The target is a LytR/AlgR family response regulator transcription factor from Runella, possibly a single domain of it.

Target sequence: MNRFVSVFITEILYIRSDVNYCYVYLRDGRKFLIAKTLKEYNDQLDAFLFARIHKSYLVNLSAIESCNYAGYEIRLYNGICLPIARRKRKVFFQQYTQAFALLPRLAS

Starting nanobody, numbered sequentially along the chain: QVQLVESGGGLVQVGGSLRLSCVVSGSVSSLNFIGWYRQAPGKRREMVADIMLGRYIYYAGSVKGRFTISRDNAKKTSYLQMNNVKPEDTGVYYCRLLFGTSYWGQGTQVTVSS

Folding the sequences together gives this model.
Amino acid sequence: MNRFVSVFITEILYIRSDVNYCYVYLRDGRKFLIAKTLKEYNDQLDAFLFARIHKSYLVNLSAIESCNYAGYEIRLYNGICLPIARRKRKVFFQQYTQAFALLPRLAS
Amino acid sequence: QVQLVESGGGLVQVGGSLRLSCVVSGSVSSLNFIGWYRQAPGKRREMVADIMLGRYIYYAGSVKGRFTISRDNAKKTSYLQMNNVKPEDTGVYYCRLLFGTSYWGQGTQVTVSS
């Protein structure tokens, strides 16, 4: 008997792959193991909200406190550091800076 | 270049209300990713409320239903309306803008007294 776990995308802090599963880490500290690949999450989640920074990590852009491009890592506001894959650094930098700078103006 | 200045902090009685403001200056086209954090003495800083893509909103469980985040792009200002405040809401409140990189304000003190 399978049950769906309903999680609002705004609650997700980051997602880590574990072989055939993903751990979904929430901002409130909860963690769920879900039978979904990181690719499936990456394909379903808004690219202006989430970035694939590593083969094993998909991160909520708003949760990033700082980026250390020289050290290939990001720091989240809760103190966790996640690695940026060397192959993904340039694309992540473009996504991180351009997504925030180039988004259309929105009504307040 | 980009500066964030919080204001509106102060002393407020339990059950009362307070509105914080964060004015952003510099070359910023929008406040699509702006949020509020707080830090009590001896505790780690925590996210209180967050606007993402100018429309998705997150609230920490401890403030949901009592606090409201908003923004005014024309004034380059974000607001945190704090209603029905509790002693555990005491702390320094910071705004953070994500625009190319993270920008933080200096913080404004909120003290809830009985």

Every structure and binding outcome here is computed rather than measured.

The first candidate combines F33→Y, R55→K and F99→V, and predicted binding stays put. In CDR1, Y33 still lies against target S62 and F100, and trades contact with L49 for a hydrogen bond to the target's F48 backbone. Neither side chain at binder position 55 holds a steady contact, and V99 in CDR3 meets target F100 as the phenylalanine does. The starting design remains the baseline.

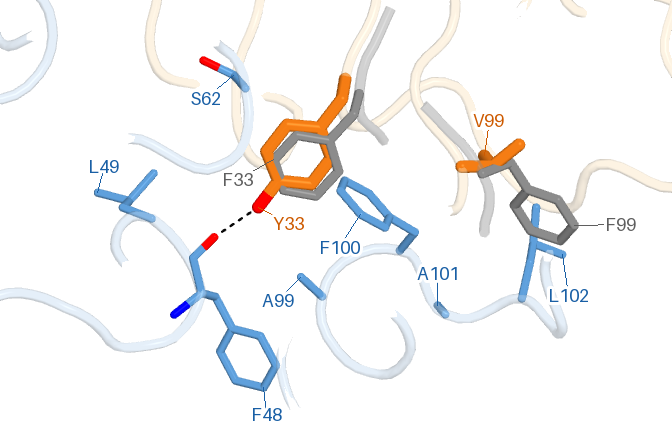
F33→Y and F99→V near target F48, S62 and F100, with old side chains gray, new ones orange and target residues blue. Throughout, dashed lines are the polar contacts of just the one model drawn; the discussion ignores those that don't recur across predictions.

Next comes L53→E in CDR2, which the model estimates to diminish binding sharply. The leucine rests on target F48 and L49, whereas the glutamate variant cannot be placed reliably on the target at all. A carboxylate is probably costly against this greasy patch, where it would shed water without finding a partner. Leucine stays.

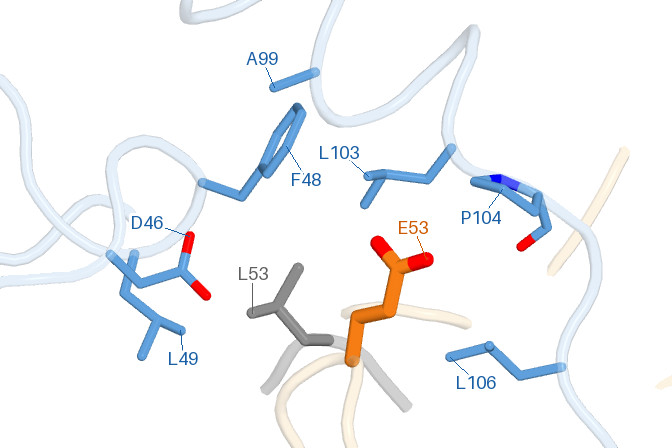
L53→E laid onto the earlier design's pose, near target D46, F48 and L49.

The N32→P candidate is compared with the baseline, and its predicted binding is better. This CDR1 asparagine has no lasting contact, while proline sits against target F100 and L103. Its ring offers a nonpolar surface and may also stiffen the loop. Elsewhere, binder R55 and Y56 engage target D46, although binder D50 loses its hydrogen bond to target S62. P32 joins the baseline.

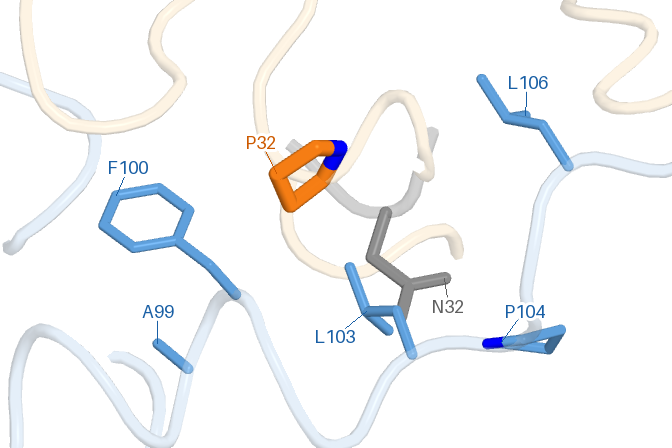
N32→P beside target F100 and L103.

According to the structural model, S30→R, M52→W and F99→V together leave binding about the same. In CDR1, R30 hydrogen-bonds to the backbone of target F100 and L103, which serine only grazes, but approaches the like-charged target R105. In CDR2, W52 bonds to the target's F48 backbone and spreads over L61, S62, Y96 and F100. Meanwhile binder F33 and V99 lose touch with target F100, and framework contacts with target R27 and Y77 lapse. Gains and losses may cancel, and nothing is kept.

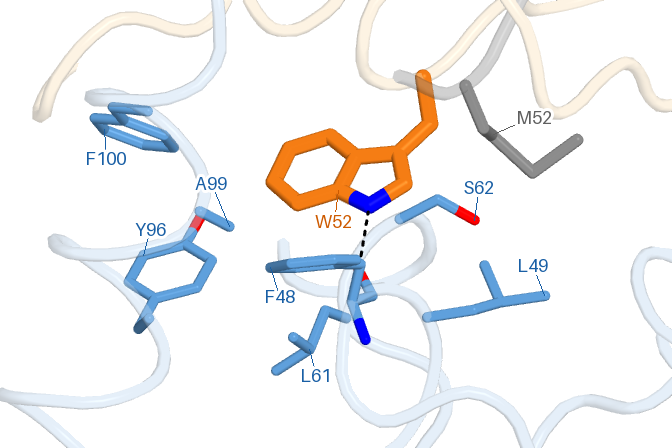
M52→W among target F48, L61, S62, Y96 and F100.

With S30→R and G100→P, predicted binding holds level. This time R30 only leans on target R105. In CDR3, proline preserves the glycine's backbone hydrogen bond to target Y96 and adds packing on target Y96 and F100. The extra contact brings no clear benefit, so the baseline stands.

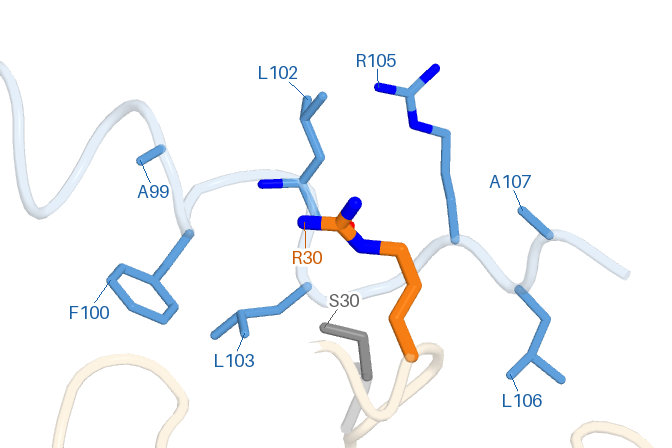
S30→R near target F100, L103 and R105.

The model estimates that D50→E with G100→P makes little difference to binding. The longer CDR2 acid keeps the salt bridge to target R27 and reaches target S62 with a hydrogen bond, while P100 again covers target Y96 and F100. Neither substitution is carried forward.

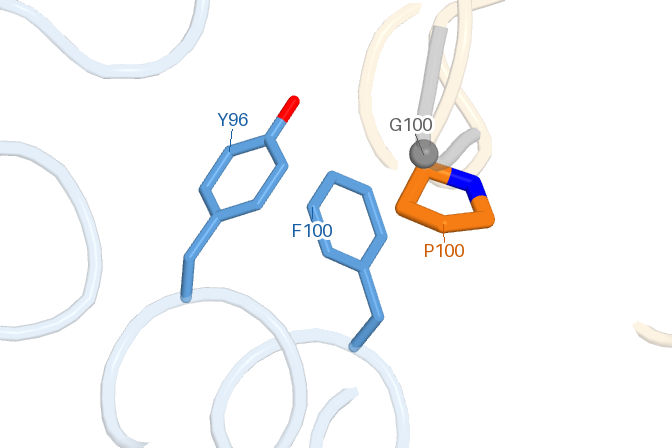
G100→P against target Y96 and F100.

Set against the baseline, the candidate with V28→E and F33→T is predicted to bind far worse. E28 in CDR1 gains a backbone hydrogen bond with target L106, but T33 hardly reaches target S62 and F100, which the phenylalanine covers. Binder Y56 also leaves target L49, and binder S102 loses its bond to target E65. Removing the aromatic ring is a plausible cause, though the new charge could contribute. Both are dropped.

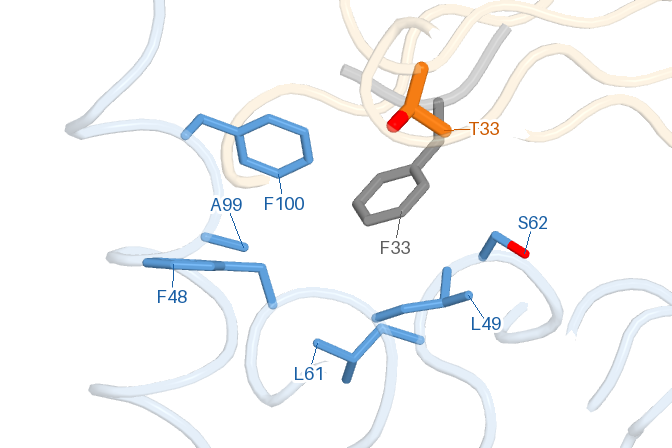
F33→T near target S62 and F100.

According to the structural model, M52→W alone decreases binding. Methionine touches target T10, L49 and S62. Tryptophan gives up T10, adds L61, A99 and F100, and donates a hydrogen bond to the target's F48 backbone. However, binder F33 comes off target F100, L53 comes off target L49, and R55 loses its salt bridge to target D46. In this setting the large ring seems to gain contacts at its neighbors' expense, and the baseline keeps methionine.

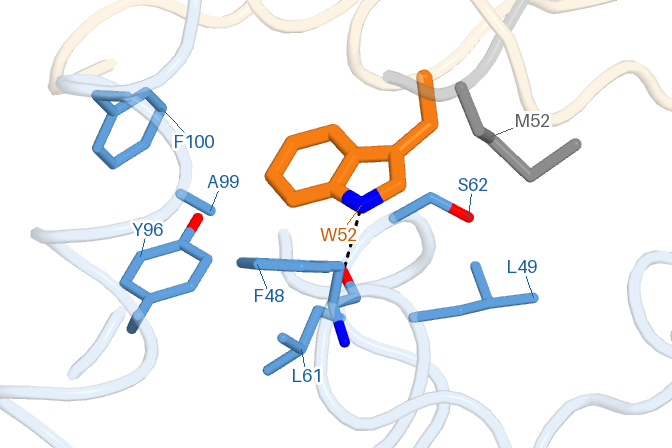
M52→W with target F48, L49, L61, S62, A99 and F100.

When M52→W is paired with L98→K, predicted binding goes up. W52 makes much the same contacts as before. In CDR3, leucine's packing on target S62, I64 and F100 gives way to hydrogen bonds from lysine to the S62 and I64 backbone, whose carbonyls suit an amino group. Since tryptophan alone is unfavorable, lysine appears to tip the balance, though it is never tried without W52. Both enter the baseline.

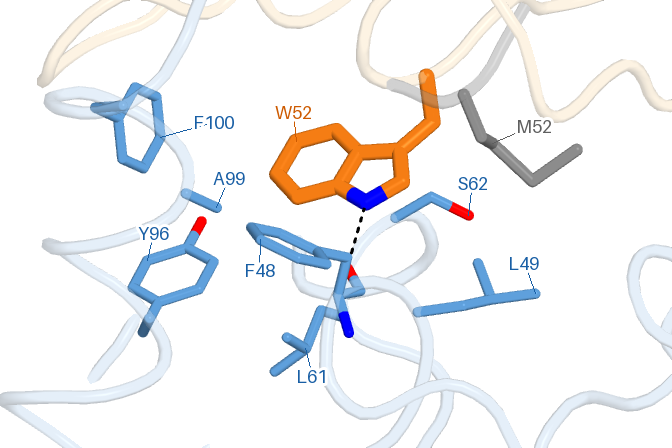
M52→W surrounded by target F48, L49, L61, S62 and F100.

The model estimates that S30→R, W52→F and L53→G together leave binding roughly unchanged. The nanobody shifts, and R30 bonds to the backbone of target Q98. F52 cannot donate tryptophan's hydrogen bond but packs on target F48, L49 and F100, while G53 gives up most of leucine's contact. CDR1 releases target L103 and L106, and binder R55 regains target D46. Losing the leucine is thus tolerated in this combination, but the baseline is unchanged.

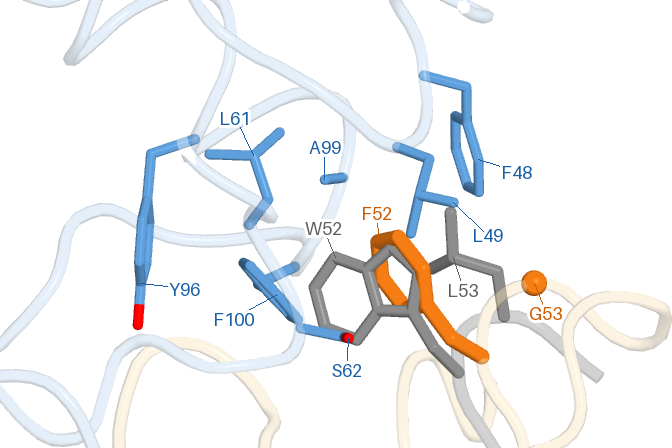
W52→F and L53→G near target F48, L49, A99 and F100.

The next candidate carries S29→T, S30→Y and F33→S, and its predicted binding is judged worse. T29 loses serine's backbone hydrogen bond with target L106, Y30 only brushes L106 instead of resting on target L103, and S33 makes little contact. The pose moves, and binder D50 loses its salt bridge to target R27. No single substitution can be blamed, and none is retained.

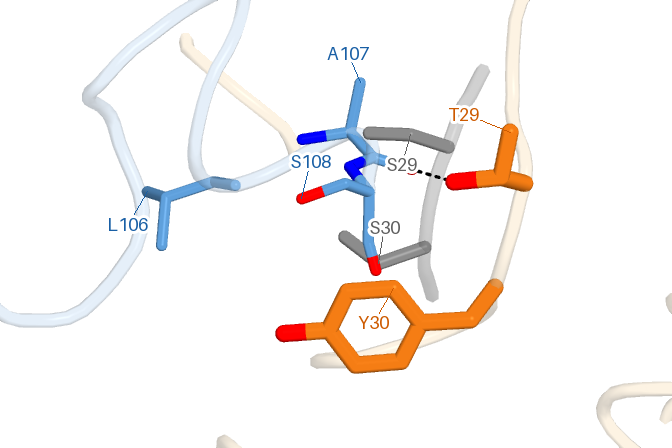
S30→Y and S29→T near target L106, A107 and S108, with the old binder laid onto the new pose.

According to the structural model, D50→E by itself weakens binding. Glutamate again keeps the salt bridge with target R27 and adds a hydrogen bond to target S62, so the contacts do not explain the loss. The same substitution is neutral alongside G100→P on an earlier baseline, which suggests that context matters. Aspartate stays.

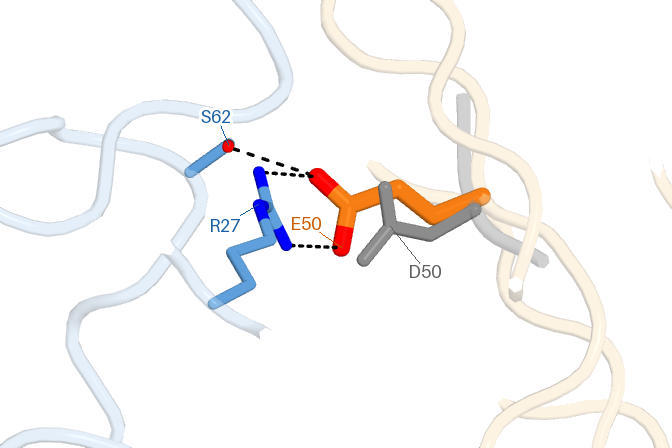
D50→E with target R27 and S62.

With F33→Y alone, predicted binding stays about where it is. Either ring only skims target S62 in this baseline. Binder S29 and L31 lose contact with target L106, and W52 with target F100, at no evident cost. The hydroxyl is tolerated without helping, so F33 remains.

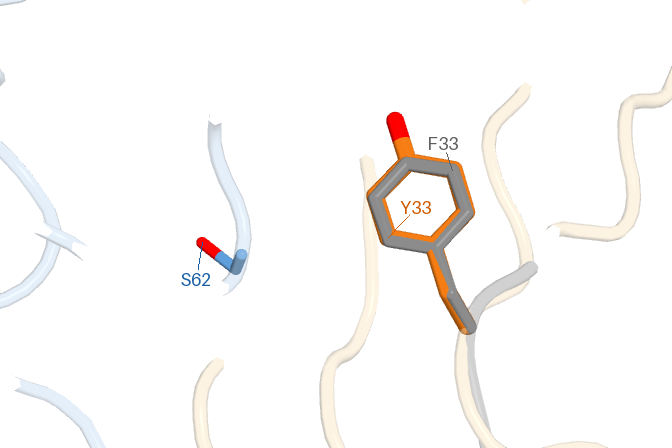
F33→Y beside target S62.

The model estimates that S30→R on its own boosts binding. Serine simply touches target L103, whereas arginine hydrogen-bonds to the backbone of target F100 and L103 and lies along L103 and R105. Those bonds may outweigh repulsion from R105. Earlier candidates containing R30 are neutral, one of them with the same bonds, so the benefit seems to depend on the surrounding residues. R30 joins the baseline.

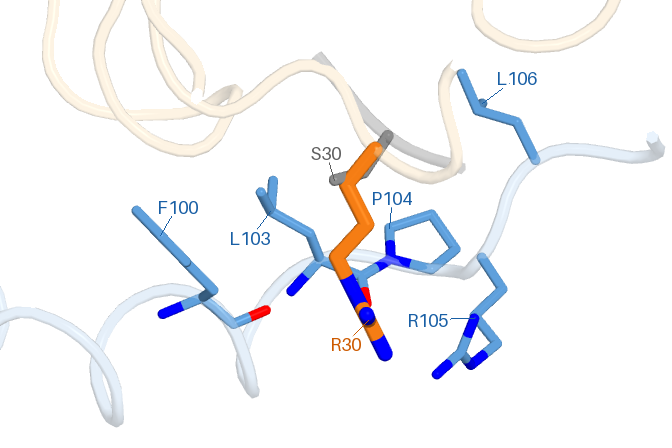
S30→R alongside target F100, L103 and R105.

A candidate with R55→N, Y56→G and Y58→R in CDR2 is compared with this baseline, and is predicted to bind far worse. No dependable pose emerges. R55 contributes little contact, but Y56 hydrogen-bonds to target D46 and covers L49, while Y58 rests on target T10, E11 and R27. Losing both rings probably removes a broad contact surface, and R58 would bring positive charge near target R27. All three are discarded.

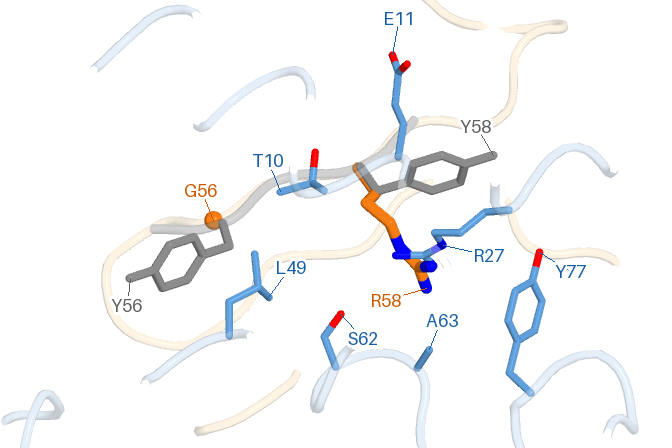
Y56→G and Y58→R laid onto the earlier design's pose, near target T10, E11, R27 and L49.

According to the structural model, P32→L with F33→W greatly decreases binding. Leucine keeps proline's contact with target F100 but not L103, and W33 gains a hydrogen bond to the target's S62 backbone. Nearby, binder S29 and R30 lose their bonds to the backbone of target F100, L103 and L106. The bulkier pair may unsettle CDR1, and is not kept.

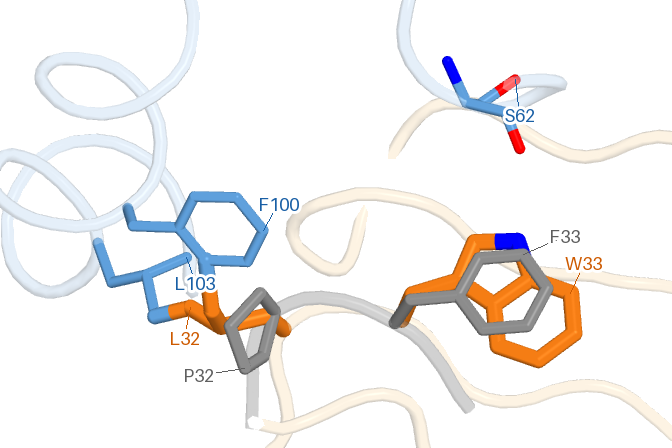
P32→L and F33→W near target S62, F100 and L103.

With L31→F in CDR1, predicted binding goes down. Both side chains pack on target L106, so the contacts offer no explanation. Perhaps the flat ring fits less well than branched leucine, which stays in the baseline.

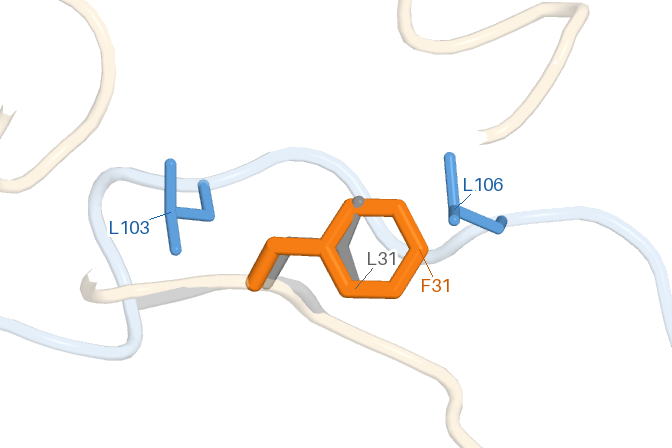
L31→F near target L103 and L106.

The model estimates that R96→K, F99→V and G100→P together strengthen binding. K96 preserves arginine's salt bridge to target E65, and V99 mostly withdraws from target F100. Binder P100 packs on target Y96 and F100, where glycine has no steady contact in this baseline. Binder K98 now engages target E65 too, although R30 and P32 give up some contact. CDR3 may be better seated overall, but the credit cannot be divided. All three are carried forward.

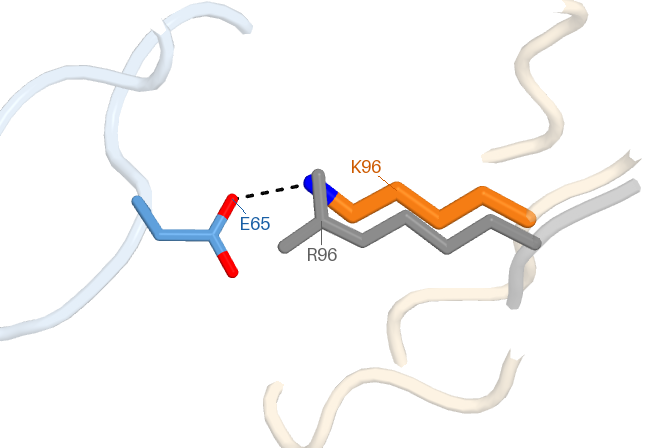
R96→K beside target E65.

The F33→I candidate is weighed against the baseline, and its predicted binding is far worse. Isoleucine touches target S62 more than phenylalanine does, while binder K98 loses contact with target F100. These modest changes hardly explain the drop. Branching close to the backbone may disturb the loop, or the phenyl ring may support neighboring binder residues. F33 stays.

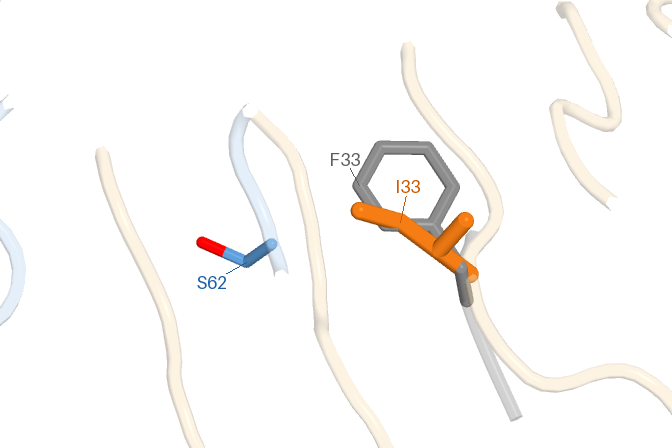
F33→I beside target S62.

The best design overall carries S30→R, N32→P, M52→W, R96→K, L98→K, F99→V and G100→P. It has a confidently modelled interface and is predicted to bind far better than the starting nanobody.

Final sequence: QVQLVESGGGLVQVGGSLRLSCVVSGSVSRLPFIGWYRQAPGKRREMVADIWLGRYIYYAGSVKGRFTISRDNAKKTSYLQMNNVKPEDTGVYYCKLKVPTSYWGQGTQVTVSS

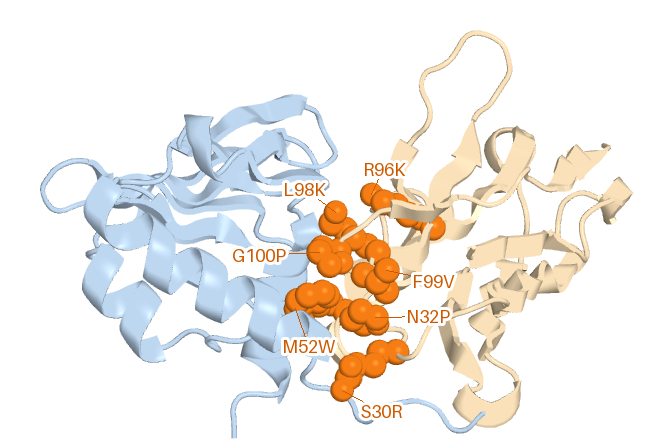
The final complex, with the target pale blue, the binder pale orange and side chains that differ from the start as orange spheres.

For this target, the predictions favor nonpolar cover around its F100, L49 and Y96, supplied by binder P32, W52 and P100, with W52 accompanied by K98. They favor leucine at binder position 31 against target L106, arginine at 30 reaching the target's L103 backbone, and tyrosines at 56 and 58 spanning target T10, E11, R27, D46 and L49. Charged positions are best matched to their partners, with aspartate at binder 50 for target R27 and lysines at binder 96 and 98 beside target E65. Position 33 prefers phenylalanine or tyrosine despite its slight direct contact.

The predictions argue against an acid at binder position 53, isoleucine at 33, phenylalanine at 31, and replacing residues 55, 56 and 58 together. Extra bulk at 32 and 33 also fares poorly, as do combinations that shrink 33. An added hydrogen bond is not enough to favor a substitution, whose value here often depends on its neighbors.